# Minibinder edits against a Micromonospora GNAT-family acetyltransferase

A methionine begins the target chain and leads into a largely hydrophobic β-strand, offering a binder both a flexible, greasy side chain and a backbone to pair with. The target was an acetyltransferase (GNAT) family protein from Micromonospora, possibly a single domain of it. No binder described here was made or assayed; all structures and binding effects are predictions.

Target sequence: MGVFVVDKPDRPGELAACAVGTIDRRLGGPTNPSGLTGYVYNVVTDPGCRRRGYSRACLEALLEWFAGRGVRKIDLRASADGEPLYRSLGFVAVSGPTMRLNLPPR

Starting binder, 78 residues: QSSYSLFFERVRGKKTISYEVTDPKIARKISDELEKFPLDGSLESMRKFIKLALKLFEKYGVPKPEKPFKFKLFYANN

Structure prediction before any mutation:
Amino acid sequence: MGVFVVDKPDRPGELAACAVGTIDRRLGGPTNPSGLTGYVYNVVTDPGCRRRGYSRACLEALLEWFAGRGVRKIDLRASADGEPLYRSLGFVAVSGPTMRLNLPPR
Amino acid sequence: QSSYSLFFERVRGKKTISYEVTDPKIARKISDELEKFPLDGSLESMRKFIKLALKLFEKYGVPKPEKPFKFKLFYANN
């Protein structure tokens, strides 16, 4: 797990931005022989701190952390607000809907 | 091996506070607790998550870092 946080410059202890990443081991294949997949989530910026590069800084640090762990495949669910930032970092949309089954407790 | 690595970094002014947990058993225990925490995409949930992480670091004796700023994190003056 990688956790990257920036505090507000004028209010230490108050958050300006964050990003969180996890690494899962899955079956390896031709396009991802290690089977390592990075997952980016909880990319958040304080509304008053937007357009200052804080989220980009958190993401760049997180991506460097992934690279240092040998992770080359990195997935996220993009919000509309975040999509331009993710594209600028080299993320591309993948085809097909995300689907979920919630099984009840036994 | 990589599933047992935990890295936490916080930028506060000119200081960078970084925790790295390299013991696989400790990293797994802390990561398992943190992965259960319900992050909802808000900074409020993130504050609670950080508070839990810092408590777990103390509980398991994770050393408090003393290293200066290492990463190219941008910090705007306003």

In the starting model, the binder's first strand paired with target residues M1 to D7. Its second helix lay against target L15, C18, V20 and V44. Each trial edited the baseline, meaning the best design up to that point, and was compared with it. Edits always refer to binder residues.

## 1. E9D/R10Y/R12L

E9D/R10Y/R12L, all in the first strand, gave a predicted loss, with no reliable bound structure. In the baseline, binder E9 paired through its backbone with target V3 and V5, while binder R10 and R12 formed salt bridges to target D7. Removing both positive charges may have been costly, and aspartate is a poor strand former, but the new contacts could not be assessed.

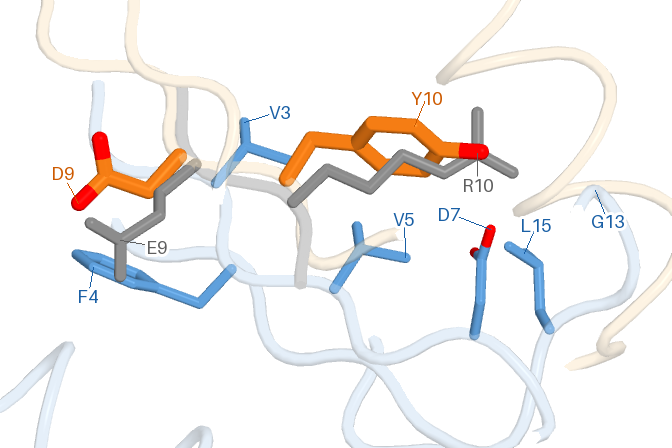
E9D and R10Y, overlaid on the earlier pose near target F4, V5 and D7, with old side chains gray, new ones orange and target residues blue. Only one of the repeated predictions is pictured each time, with dashes for its possible hydrogen bonds; only those that persist from model to model count as bonds in the text.

## 2. L43F/A76G

The L43F/A76G variant was predicted to bind more weakly, and its placement on the target was also uncertain. Binder L43, in the second helix, had rested against target L15, V44 and D46, where a rigid ring might fit poorly. Binder A76 had no consistent target contact, although glycine could loosen the third helix. The starting design remained the baseline.

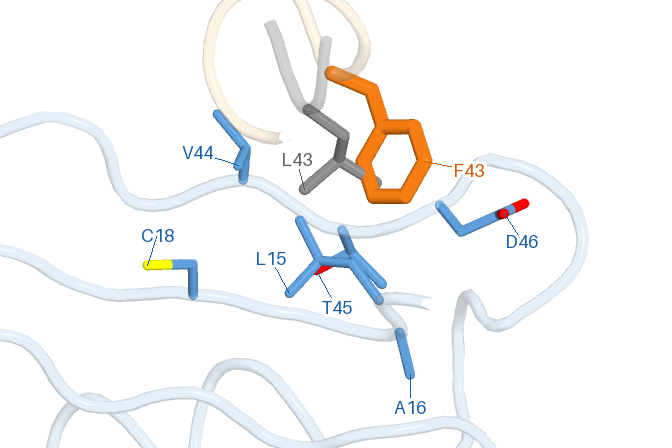
L43F with target L15, V44 and D46.

## 3. F7Y/E9M/R47K

F7Y/E9M/R47K produced a large predicted gain. In the first strand, binder Y7 kept the backbone hydrogen bonds to target M1 and V3 and the packing on target F4 and W65. Binder M9 likewise kept its strand pairing and its contact with target F4, a ring that plausibly suits methionine better than charged glutamate. In the second helix, binder R47 had only grazed target L15, whereas K47 packed against it and formed a salt bridge with target E14.

Elsewhere, binder loop residue F69 gained target E64 and W65, and binder F71 gained target V6, while binder E35 left target M1. No edit could be credited individually, and all three were carried forward.

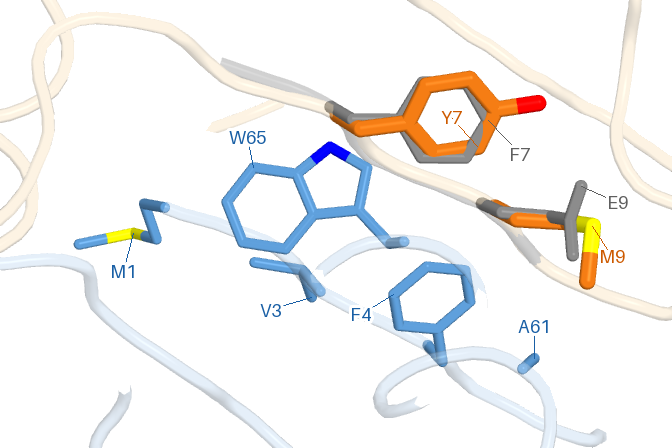
F7Y and E9M with target M1, V3, F4 and W65.

## 4. S5L/Y7H

With S5L/Y7H, predicted binding was much weaker. Binder S5, early in the first strand, had hydrogen-bonded to target R69; leucine could only pack against it, though the backbone bond to target M1 survived. Binder H7 kept the tyrosine's partners, but its smaller, more polar ring may have covered target F4 and W65 less well. Binder F69 also lost target W65, and binder F71 lost target C58.

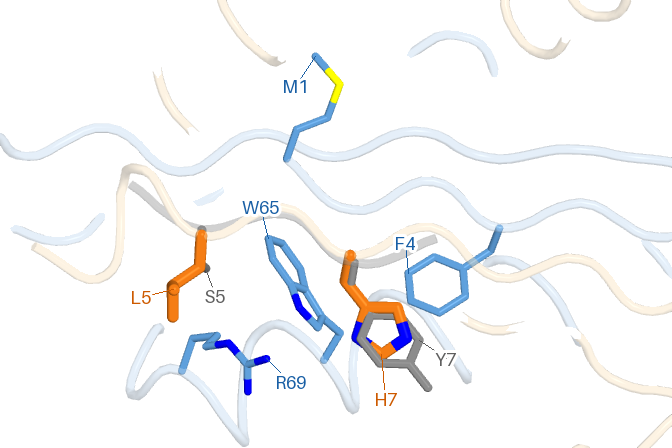
S5L and Y7H with target M1, F4, W65 and R69.

## 5. L6P/Y7F/F71Y

A large predicted loss followed L6P/Y7F/F71Y. The binder shifted, and its strand pairing slipped: P6 and F8 took over the backbone bonds to target M1 and V3 from positions 5 and 7. Binder F7 now lay on target M1 and V3 instead of F4 and W65. Proline lacks an amide hydrogen and may have forced this rearrangement. In the loop, binder Y71 touched target E64 in place of the V6, A57, C58 and A61 patch that phenylalanine had covered.

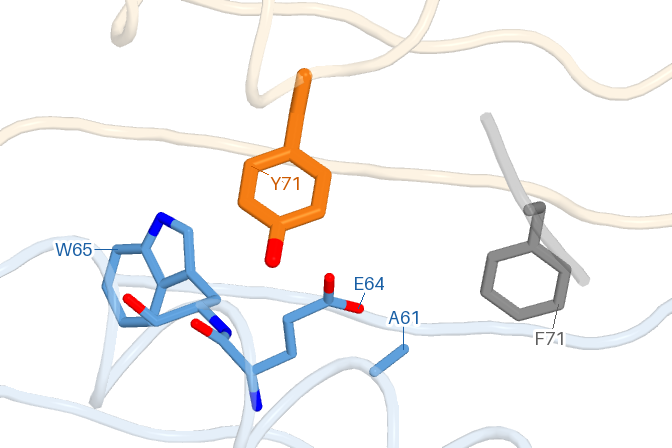
F71Y near target A61, E64 and W65, with the old binder overlaid on the new pose.

## 6. S2Y/F49Y

S2Y/F49Y was predicted to bind far more weakly. Near the binder's N-terminus, Y2 reached target R25 and L36, where serine had only brushed target I23. In the second helix, however, binder Y49 gave up the close packing of F49 on target V3, perhaps because a hydroxyl was unwelcome on that nonpolar surface. Binder S5 also lost its hydrogen bond to target R69, and binder F69 left target E64 and W65.

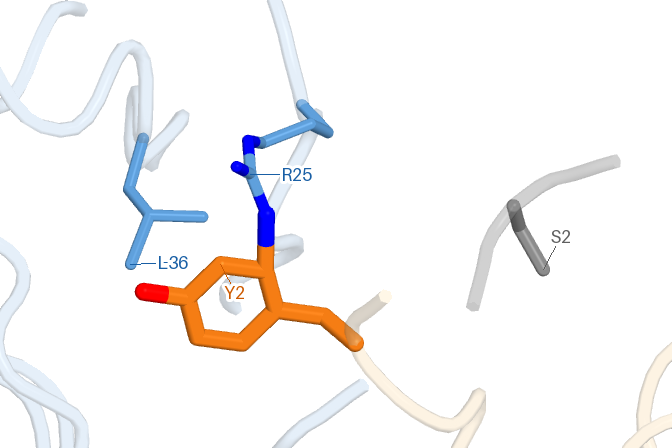
S2Y near target R25 and L36, with the old binder overlaid on the new pose.

## 7. L6F/G41W

For L6F/G41W, the predicted loss was large. Binder F6 packed on target M1, as leucine had. In the loop before the second helix, binder W41 packed on target Y41 and N42, where glycine had made only light contact. Meanwhile, binder L34 lost target M1, binder L39 lost target N42, and binder M46 lost target L15. The added bulk may have displaced these neighbors, outweighing new contacts such as binder F8 on target V5.

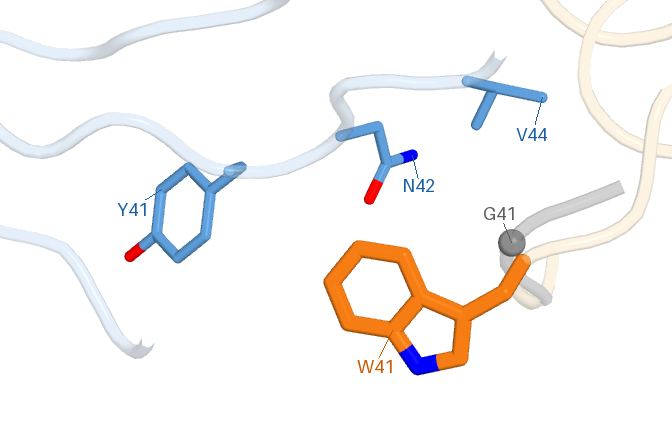
G41W with target Y41, N42 and V44.

## 8. R10T/V11I/S42Y

Predicted binding became much weaker with R10T/V11I/S42Y. Binder T10, short and uncharged, lost the arginine's salt bridge to target D7 and its packing on target V5. Binder I11 still touched target V6 but lacked the valine's backbone bonds to target V5 and D7, suggesting that this end of the strand pair had frayed. In the loop, binder Y42 added only glancing contact. Binder F49 also came away from target V3.

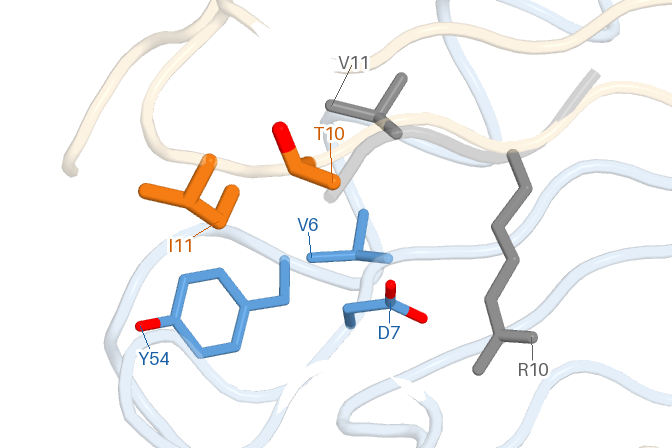
R10T and V11I near target V6 and D7, with the old binder overlaid on the new pose.

## 9. S2P/V11I

S2P/V11I led to a large predicted loss. Binder P2 picked up target R25, and this time binder I11 preserved both the strand pairing and the packing on target V6. These local contacts did not explain the outcome. Farther away, binder M46 lost target V20 and binder F69 lost target E64 and W65, which might reflect a small change in how the binder sat.

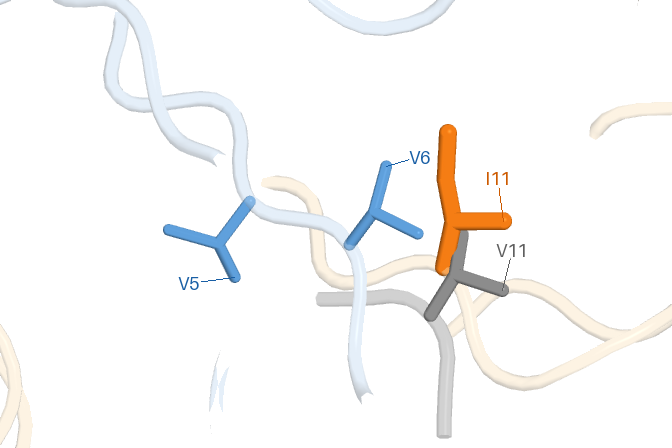
V11I with target V5 and V6.

## 10. Y7F/M9V/L43I

The Y7F/M9V/L43I variant was predicted to bind much more weakly. Binder F7 and V9 retained their strand pairing and their contact with target F4, while binder I43 added target T45 to the leucine's partners. Binder F69 lost target W65, but the contacts otherwise offered little explanation. Valine has less reach than methionine, and β-branched isoleucine suits a helix less well than leucine; either could have contributed, as could the missing hydroxyl at position 7.

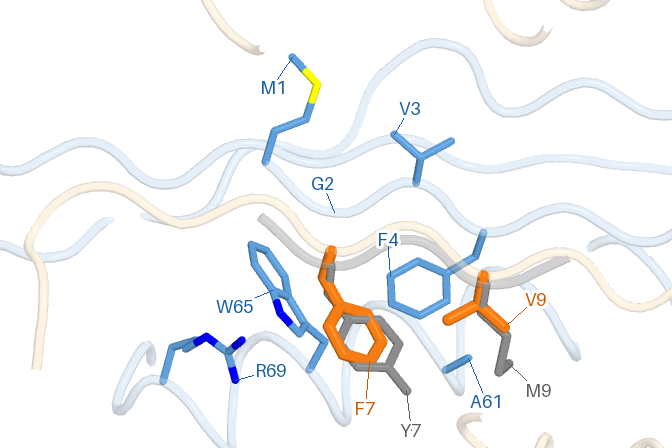
Y7F and M9V with target V3, F4 and W65.

## 11. F8L/F74M

F8L/F74M carried a large predicted loss. In the first strand, binder L8 still packed on target V3. In the third helix, binder F74 had skimmed target R52 and Y54, and methionine made no consistent contact. Binder F71 lost target V6 and C58, and binder F69 lost target E64, so the removed rings may have helped support the binder's own structure around that loop.

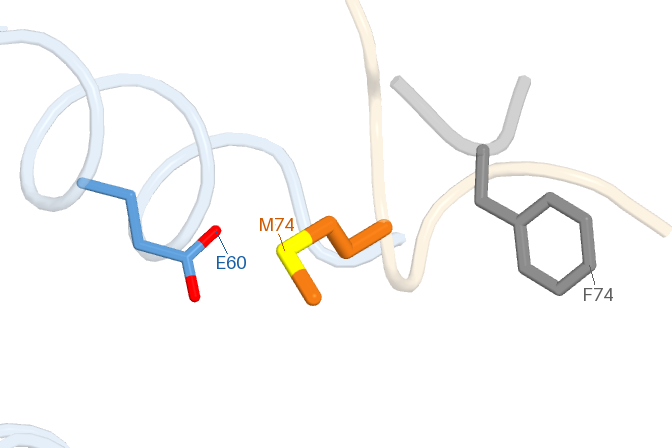
F74M near target E60, with the old binder overlaid on the new pose.

## 12. S3I/R10H/M46I

Much weaker binding was predicted for S3I/R10H/M46I. Binder I3 found no stable partner. Binder H10 kept target V5 but replaced the salt bridge to target D7 with a hydrogen bond. In the second helix, binder I46 kept target L15 and C18 but traded target V20 for N42, while binder F49 lost target V3 and binder I50 lost target L15. The shorter, branched side chain may have reseated this helix.

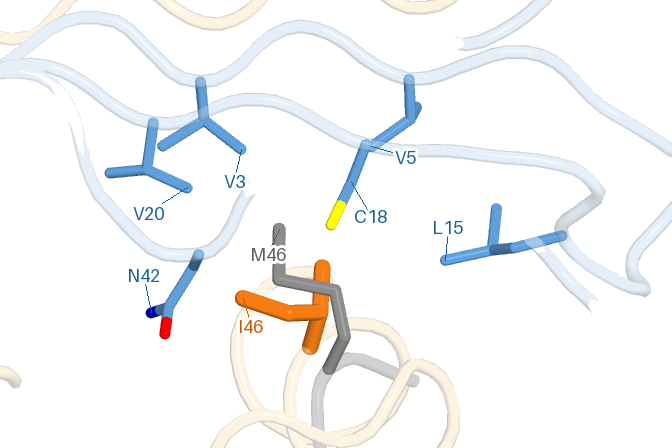
M46I with target L15, C18, V20 and N42.

## 13. Y4E/E44K

Y4E/E44K was predicted to bind more tightly. Neither position, one in the N-terminal loop and one in the second helix, touched the target consistently before or after. Binder E35 regained target M1, but that hardly accounted for the result. Longer-range electrostatics or an effect on the binder's fold were possible causes. Both edits entered the baseline.

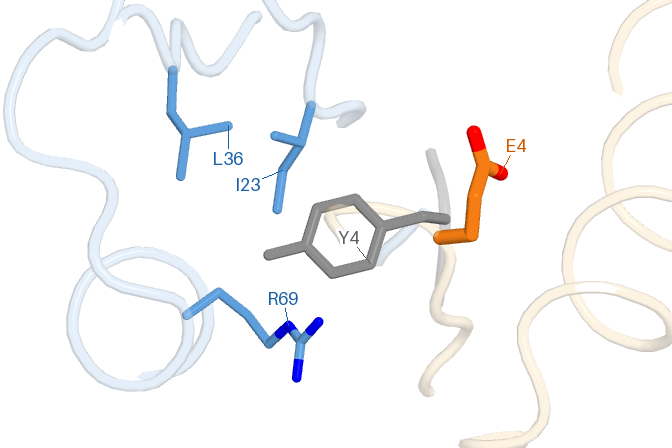
Y4E with target I23, L36 and R69.

## 14. Q1G/F71Y

Q1G/F71Y resulted in a predicted loss. Glycine removed only a faint contact between the binder's N-terminus and target R25. Binder F71 had nestled among target F4, V6, A57 and A61, whereas Y71 held no consistent contact, although binder F74 gained target A57. As in trial 5, tyrosine left this nonpolar patch, plausibly because burying its hydroxyl there was unfavorable.

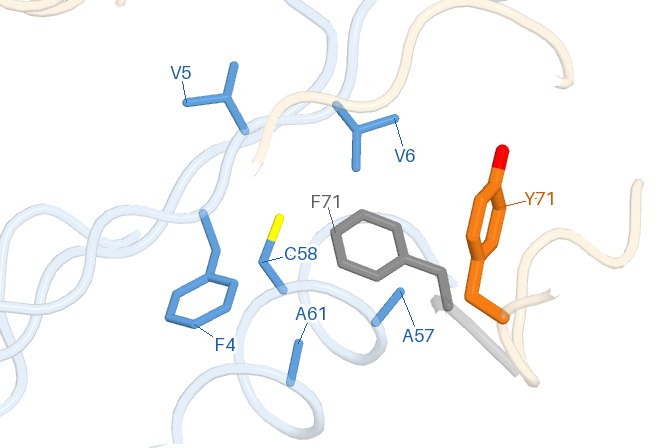
F71Y with target F4, V6, A57 and A61.

## 15. S3N/V11I

The S3N/V11I design was predicted to bind far more weakly. Binder N3 lost the serine's marginal contacts with target L36 and R69, and binder F69 lost target E64. Binder I11 kept the valine's pairing and packing, so no clear cause emerged. V11I had also accompanied large predicted losses in trials 8 and 9, hinting at little room beside target V6, but it was never tried alone.

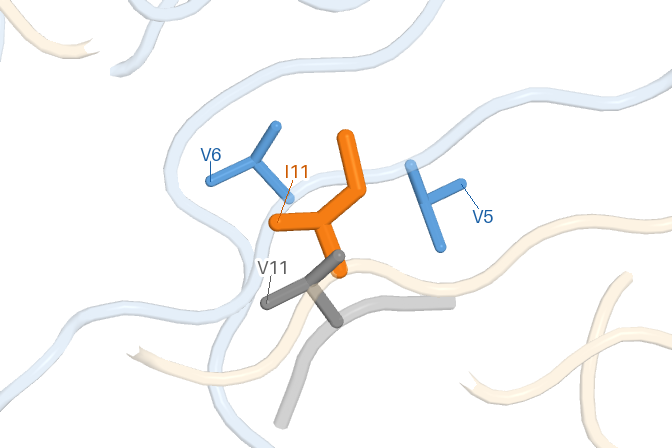
V11I beside target V5 and V6.

## 16. A27V/F71Y/F74L

A27V/F71Y/F74L brought a large predicted loss. Binder position 27, in the first helix, stayed clear of the target. Binder Y71 again abandoned the nonpolar patch, and binder L74 merely grazed target E60, whereas F74 had packed on target V6 in this baseline. Losing both aromatic contacts probably left target V6 less well covered.

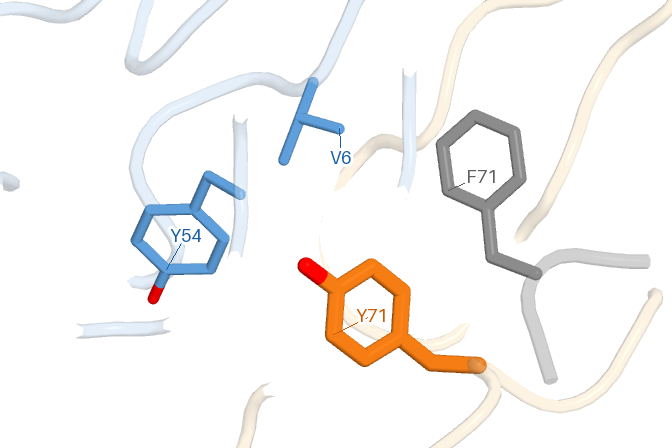
F71Y near target V6 and Y54, with the old binder overlaid on the new pose.

## 17. S3N/R10V/F71Y

With S3N/R10V/F71Y, binding was predicted to be much weaker. Binder N3 only brushed target R25. Binder V10 kept target V5 but could not form a salt bridge to target D7, and binder Y71 moved from the nonpolar patch to target E64. Binder L34 and E35 also left target M1. A salt bridge gained between binder E20 and target R69 apparently did not compensate.

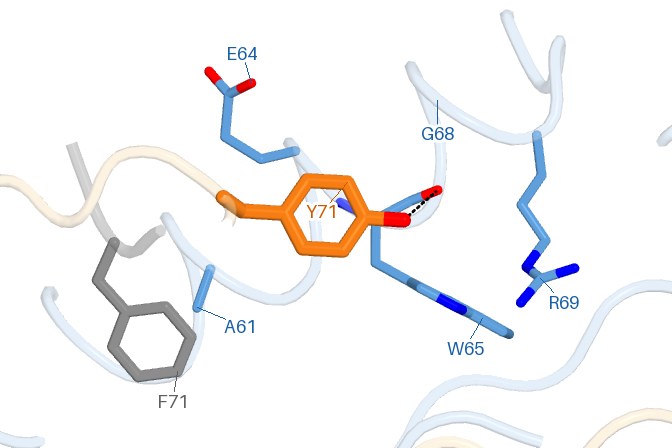
F71Y near target A61, E64 and W65, with the old binder overlaid on the new pose.

## Final design

The best design came from trial 13 and carried Y4E/F7Y/E9M/E44K/R47K. It was predicted to bind much more tightly than the starting binder, and its interface was modelled with confidence.

Final sequence: QSSESLYFMRVRGKKTISYEVTDPKIARKISDELEKFPLDGSLKSMKKFIKLALKLFEKYGVPKPEKPFKFKLFYANN

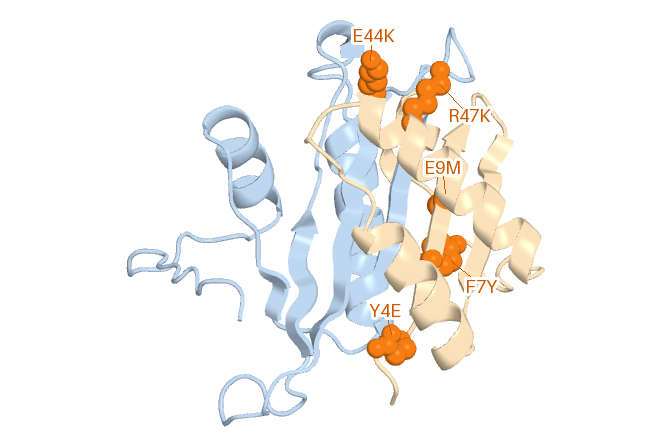
The final complex, with the target pale blue, the binder pale orange and the side chains that differ from the start as orange spheres.

## What the predictions favor

Because edits came in groups, the preferences at single positions are inferences. The predictions favor a binder strand whose positions 5, 7, 9 and 11 pair with the backbone of target M1, V3, V5 and D7. Along it, they favor serine at 5 to hydrogen-bond with target R69, tyrosine at 7 against target F4 and W65, methionine at 9 against target F4, and valine at 11 against target V6. Arginines at binder 10 and 12 suit the negative charge of target D7.

Hydrophobic side chains flank this strand pair. Binder L6 and L34 cover target M1, and binder F8 and F49 cover target V3. Binder L43, M46 and I50, with the aliphatic part of K47, gather around target L15. On the other flank, the predictions favor phenylalanine at binder 69 against target W65, at 71 against target F4, V6, A57 and A61, and at 74 against target V6.

The edits to avoid are those that recurred in predicted losses: tyrosine at binder 71, isoleucine at 11 and replacement of R10. With less evidence, the predictions also disfavor proline within the pairing strand, a bulky residue at 41, and β-branched residues at 43 or 46. New contacts at the binder's N-terminus did not rescue variants that lost packing elsewhere.